Q: The target is cytochrome b-c1 complex subunit 7 from Multicrustacea: MNSSLKLVTSSAFKQSVRGFKVPDSVRRWAFGVSGFNQYGLYRNDLMQETPEVVEALRRLPMPLQDERTFRIQRAMQLSLQKSILPKSEWVSFEENEEKGHYLDALLAEVKKEMEEKNSWAKKI

The starting nanobody, numbered sequentially along its chain, is: EVQLLESGGGEVQPGGSLRLSCAASGFTVGSSQMSWYRQAPGKQREWVSTIYPGGSILYAESVKGRFTISRDNAKNTLYLQMSSLRAEDTAVYYCAKHETTRYGDGYERQIYWGQGTLVTVKP

Here is the predicted structure of the unmutated complex.
């Protein structure tokens, strides 16, 4: 499900929550129970490849695409080995906040473009 | 025809600032994915920053917090404001326009490059 993990980090906190935001303690807890950081993954590495996500990924600068590919390949190898990274190599909450949402803004732009197309098509 | 002309390069002291410009013609900067790249002598061309049509911006980690990409759609010009410059920022800086052309289920990606402008940060 494209938004279920992110009830705490969802669109509700993005643009319209200017004077209010989800407490960092709740966000840290959600991050800790997710487990993806133990495989060295960022949050946006986990997105299901919908047409919007695929297009957003195509627009991503090549260095960021290459880094994403590496993280995913490493995670797949760890999963096959039924292991995780040493704790010193886990993605921290701070690192995920800074770098782990690398696709969010671009994905929002792609979704807006596709919504405008759908709105135009429905008018006919 | 796509044309990109960079300017604003020069010599600067460490900690100094420069503003690079990229005058574009043959397309609209505001509706294109636009980037800055740089290439130091003897090194591969390195991505610096990208601005997308909707205004989203990404920076390479090495320049985040020091460089600011922007554009002026009325002048059809892309900018790179560089501050807190360091010796490792010495390079030829290139303006780039990204284009994706779809062919059936496939696609072709192209990058149009300017001629570059030299930035030298004296040691």
């Amino acid at each position: 499900m494209n938004s279920s993990l992110k009830l705490v980090t969802s669109s509700a906190f993005k643009q319209s929550v200017r004077g209010f935001k989800v407490p960092d303690s709740v966000r840290r807890w959600a991050f800790g129970v997710s487990g993806f950081n133990q495989y060295g993954l960022y949050r946006n590495d986990l997105m299901q490849e919908t047409p919007e996500v695929v297009e957003a990924l195509r627009r991503l600068p090549m260095p960021l695409q290459d880094e994403r590919t590496f993280r995913i390949q490493r995670a797949m190898q760890l999963s096959l080995q039924k292991s995780i990274l040493p704790k010193s190599e886990w993605v921290s909450f701070e690192e995920n906040e800074e770098k782990g949402h690398y696709l969010d803004a671009l994905l929002a732009e792609v979704k807006k473009e596709m919504e405008e197309k759908n709105s135009w098509a429905k008018k006919i | 025809e796509v044309q990109l002309l960079e300017s604003g390069g020069g010599e600067v002291q460490p900690g100094g600032s420069l503003r690079l410009s990229c005058a574009a013609s043959g397309f609209t900067v505001g509706s294109s994915q636009m980037s800055w790249y740089r290439q130091a002598p003897g090194k591969q061309r390195e991505w610096v920053s990208t601005i997308y049509p909707g205004g989203s911006i990404l920076y390479a980690e090495s320049v985040k917090g020091r460089f600011t990409i922007s554009r002026d759609n009325a002048k059809n010009t892309l900018y790179l404001q560089m501050s807190s410059l360091r010796a490792e920022d010495t390079a030829v800086y290139y303006c780039a326009k990204h284009e994706t052309t779809r062919y059936g289920d496939g696609y072709e990606r192209q990058i149009y490059w300017g001629q570059g402008t030299l930035v030298t940060v004296k040691p």

A: Every structure and every change in binding described here is a prediction, and none is a measurement.

Q: What does G55Y, in the binder's CDR2, do?

A: Predicted affinity falls, so the starting design remains the reference. The backbone of G55 hydrogen-bonds to target E109, whereas the tyrosine variant cannot be placed reliably on the target. The loop may need glycine's small size or backbone freedom here.

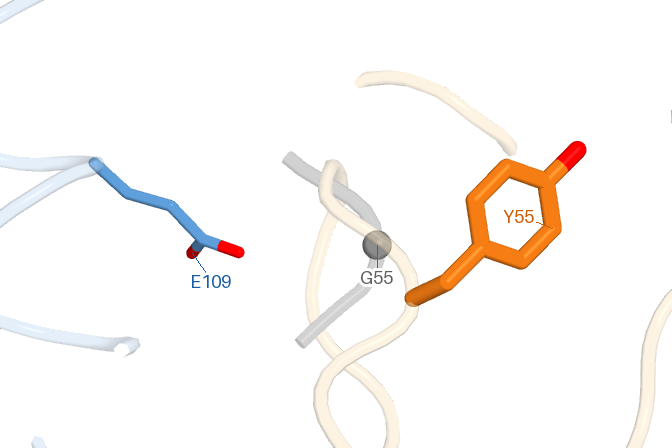
G55Y is shown with the old residue in gray, the new side chain in orange and target E109 in blue. The close-ups each come from a single predicted structure, whose polar contacts are dashed; some don't hold up in repeat predictions, and the text doesn't count them.

Q: And G54K, next door?

A: It is predicted to be deleterious and is set aside. G54 also bonds to target E109 through its backbone, and with lysine the binding mode becomes uncertain. A positive charge might seem suited to a glutamate, but the shape of the loop probably matters more.

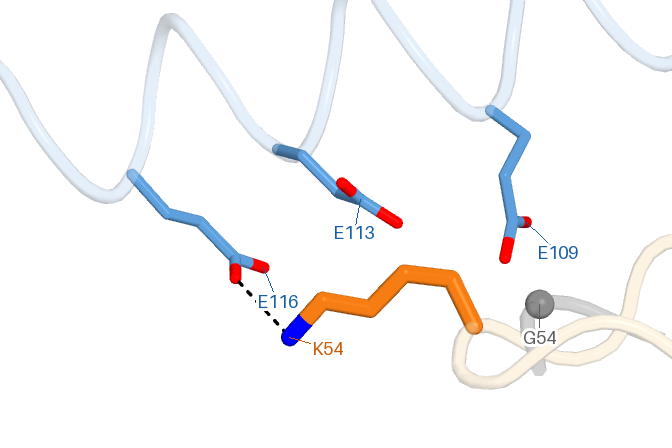
G54K is shown beside target E109, E113 and E116.

Q: How does Y107K, in CDR3, fare?

A: Predicted affinity rises sharply, and this design becomes the reference. The tyrosine lies against target R58, while the lysine only grazes it. Elsewhere in the loop, binder Y103 gains contact with target E55 and M114. The substitution may let CDR3 settle differently, since the lysine's own contacts do not explain so large a gain.

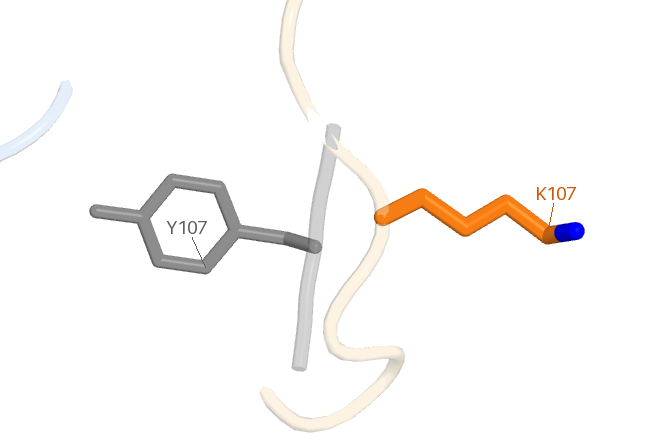
Y107K is shown with the old binder laid onto the new pose and no target residue near enough to draw.

Q: With K107 carried forward, what about Y103N in the same loop?

A: It is predicted to be neutral, and the reference stays. The tyrosine rests on target E55 and M114, while asparagine makes no lasting contact with the target. Losing that packing costs little, which suggests it is not the main source of the gain from Y107K.

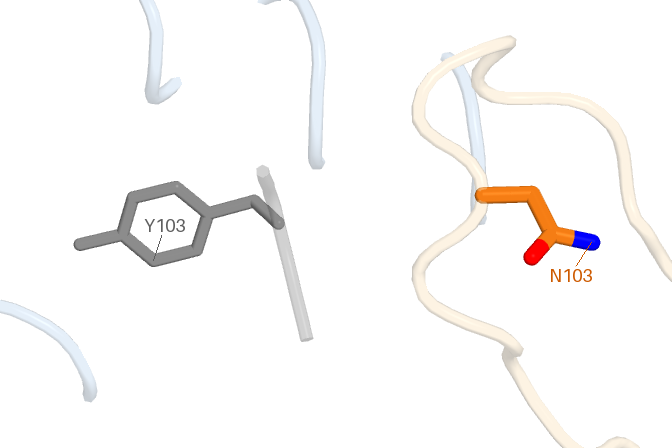
Y103N is shown with the old binder overlaid on the new pose and no target residue within drawing range.

Q: What happens with R109W, further along the binder's CDR3?

A: This is a far poorer predicted binder, so arginine stays. In the reference, binder R109 leans against target R59; with tryptophan, no dependable arrangement of the complex emerges. A rigid, bulky ring may be unable to fit where a long, flexible side chain does.

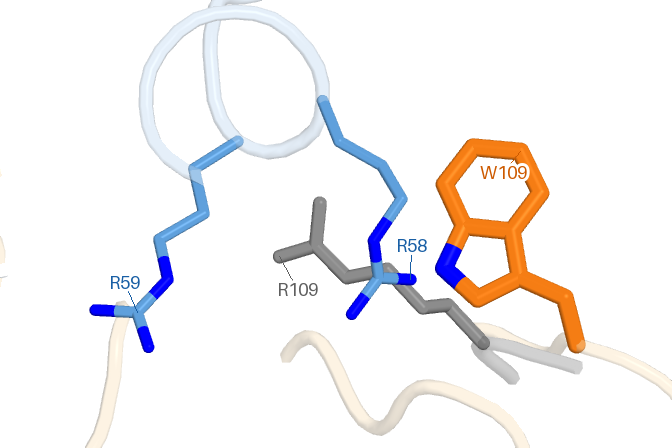
R109W is laid onto the earlier design's pose, beside target R58 and R59.

Q: Back at binder position 103, what does Y103A give?

A: Predicted affinity is about the same, and tyrosine is retained. Alanine still touches target E55 and M114, and binder T101 picks up a hydrogen bond to target R58. The aromatic ring appears dispensable.

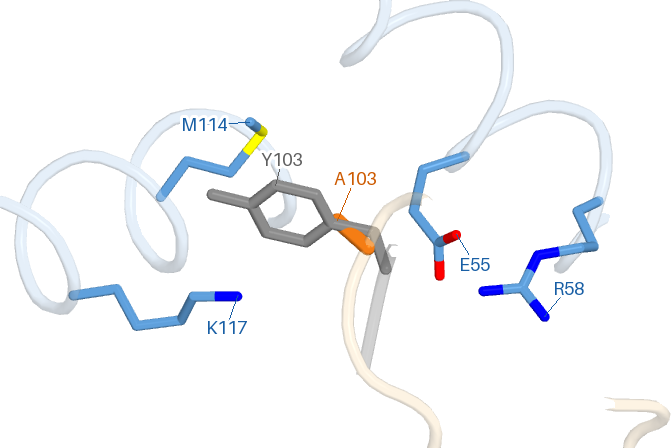
Y103A is shown among target E55, R58, M114 and K117.

Q: How about Y52W, in CDR2?

A: It is computed to be strongly unfavorable and is dropped. Binder Y52 hydrogen-bonds to the backbone of target R59 and sits against target L106, pairing a polar contact with a nonpolar one. The tryptophan variant has no well-defined placement. Its larger ring lacks the hydroxyl and probably cannot reproduce that pairing.

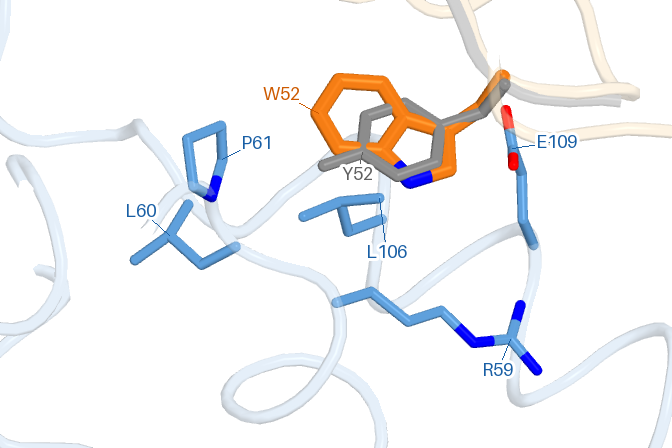
Y52W is shown with target R59, L60, P61, L106 and E109.

Q: What about T50M, also in CDR2?

A: That substitution is expected to hurt a great deal, so the reference is unchanged. T50 only brushes P61, in a loop between target helices, yet methionine leaves the binder's position unresolved. A light contact need not mean spare room, and the longer side chain may crowd this spot.

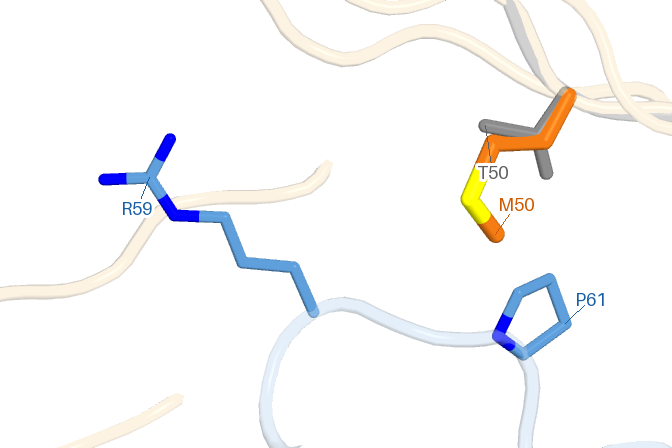
T50M is laid onto the earlier design's pose, near target R59 and P61.

Q: And Y103F, in CDR3?

A: The computed effect is neutral, and the substitution is not kept. Phenylalanine preserves tyrosine's contacts with target E55 and M114 and also reaches P51. Neither removing the hydroxyl nor extending the packing seems to matter much here.

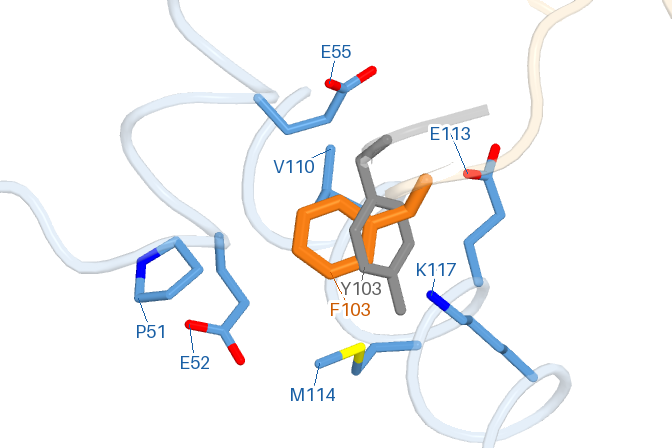
Y103F is shown with nearby target residues including P51, E55 and M114.

Q: What does Y52I do in CDR2?

A: Predicted affinity falls steeply, and tyrosine stays. Isoleucine is hydrophobic, but its side chain cannot form the hydrogen bond to the target's R59 backbone, and it may be too short to meet L106. No trustworthy binding mode is found.

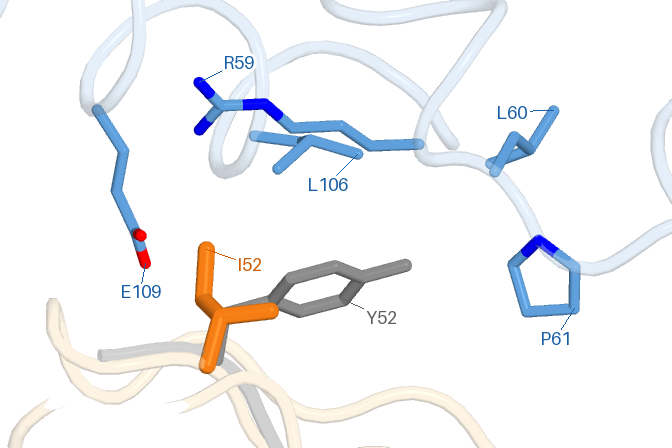
Y52I is laid onto the earlier design's pose, with target R59, L60, P61, L106 and E109.

Q: How does G55L, in the same loop, compare with the reference?

A: It is a poorer predicted binder and is not carried forward. In this reference G55 makes only glancing contact with target E109, as does leucine, and binder T101 gains a hydrogen bond to target R58. These contacts do not explain the loss. Taken with G55Y, it suggests that the loop prefers a conformation that comes easily to glycine.

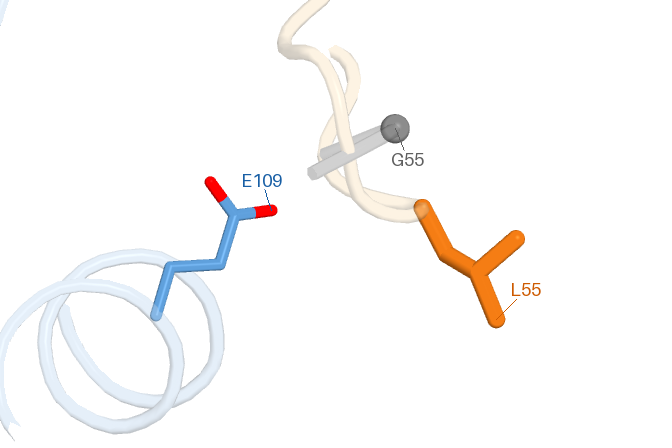
G55L is shown next to target E109.

Q: What comes of R102Y, in CDR3?

A: It is predicted to be highly deleterious, so arginine is retained. Neither side chain holds a steady contact with the target, but with tyrosine the binder shifts. Its S56 loses a hydrogen bond to target E109, and its E61 moves away from the like-charged target E98. Any relief of repulsion is apparently not enough to compensate. R102 may act indirectly, through loop shape or overall charge.

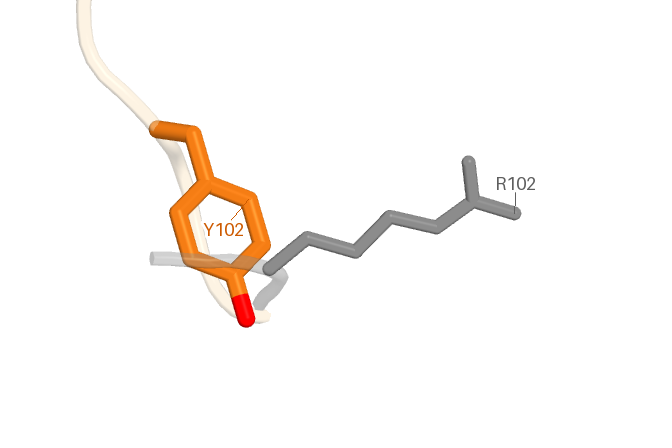
R102Y is shown with the old binder laid onto the new pose and no target residue close enough to appear.

Q: What about Y52F, in CDR2?

A: The result is a much poorer predicted binder, and the reference stands. Phenylalanine keeps a ring that could meet target L106 but lacks the hydroxyl for bonding to the R59 backbone, and the modelled complex becomes unreliable. Since only that group is removed, the hydrogen bond is the likeliest requirement, which also fits the tryptophan and isoleucine results.

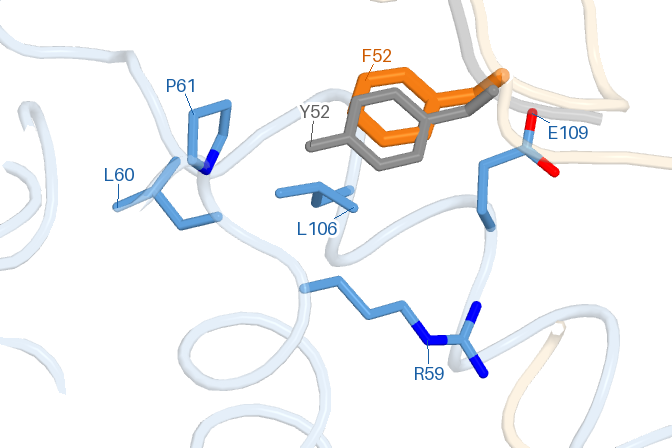
Y52F is shown alongside target R59, L60, P61, L106 and E109.

Q: And T101N, in CDR3?

A: It is expected neither to help nor to hurt, so threonine stays. In the reference, T101 hydrogen-bonds to target E55 and lies against R58, while asparagine has no persistent partner on the target. As at position 103, these contacts seem to contribute little.

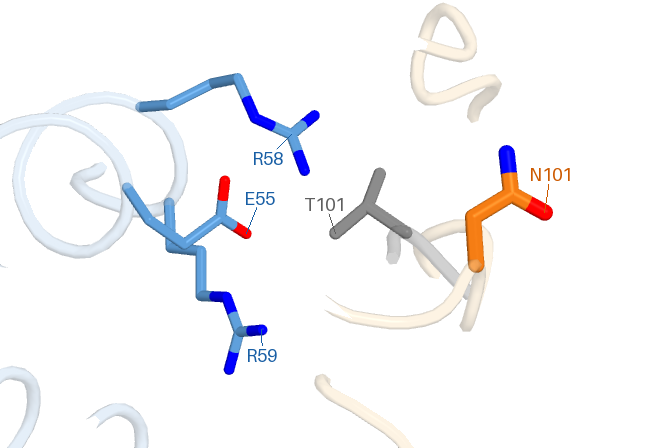
T101N is shown with target E55, R58 and R59.

Q: What does S56A do in CDR2?

A: It is predicted to be beneficial, and this design becomes the reference. Serine hydrogen-bonds to target E109. Alanine nestles against target A105 and E109 and bonds to E109 through its backbone, while binder G55 regains its own backbone bond to that glutamate. A small nonpolar side chain may let the loop sit snugly on the helix, with its backbone amides facing the carboxylate.

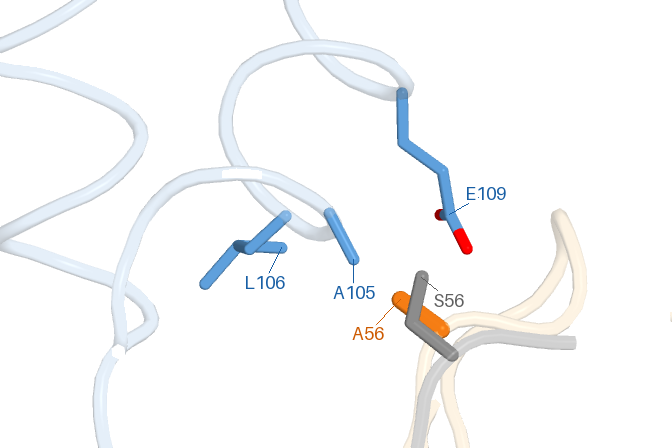
S56A is shown against target A105, L106 and E109.

Q: Which design is best overall?

A: The one carrying Y107K and S56A. It is a far better predicted binder than the start, and its interface is modelled with confidence. Its sequence is: EVQLLESGGGEVQPGGSLRLSCAASGFTVGSSQMSWYRQAPGKQREWVSTIYPGGAILYAESVKGRFTISRDNAKNTLYLQMSSLRAEDTAVYYCAKHETTRYGDGKERQIYWGQGTLVTVKP

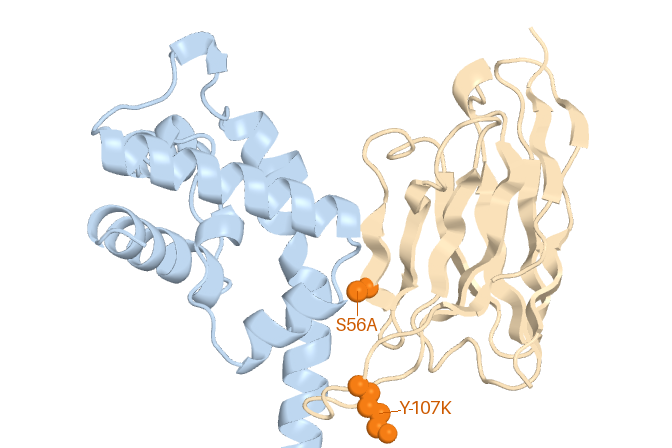
The whole final complex is shown with the target in pale blue, the binder in pale orange and the side chains from Y107K and S56A as orange spheres.

Q: What does this target want from a binder?

A: The predictions favor a closely fitted CDR2. That means tyrosine at 52, linking the target's R59 backbone with L106, and glycines at 54 and 55 followed by alanine at 56, presenting the loop's backbone to target E109. Binder Q33 also bonds to the R59 backbone, while W47 and L58 cover the nonpolar patch around target P61 and L64, although no substitution tests those positions.

In the binder's CDR3, the predictions favor lysine over tyrosine at 107 and keeping arginine at 102 and 109. Direct contacts explain these preferences poorly, and R109 even ends up near the like-charged target R58. Positions 101 and 103 touch the target but tolerate the substitutions tried.

The changes to avoid, by these predictions, are replacing Y52, putting large side chains at 54 or 55, lengthening T50 to methionine, and exchanging R102 or R109 for a bulky aromatic residue.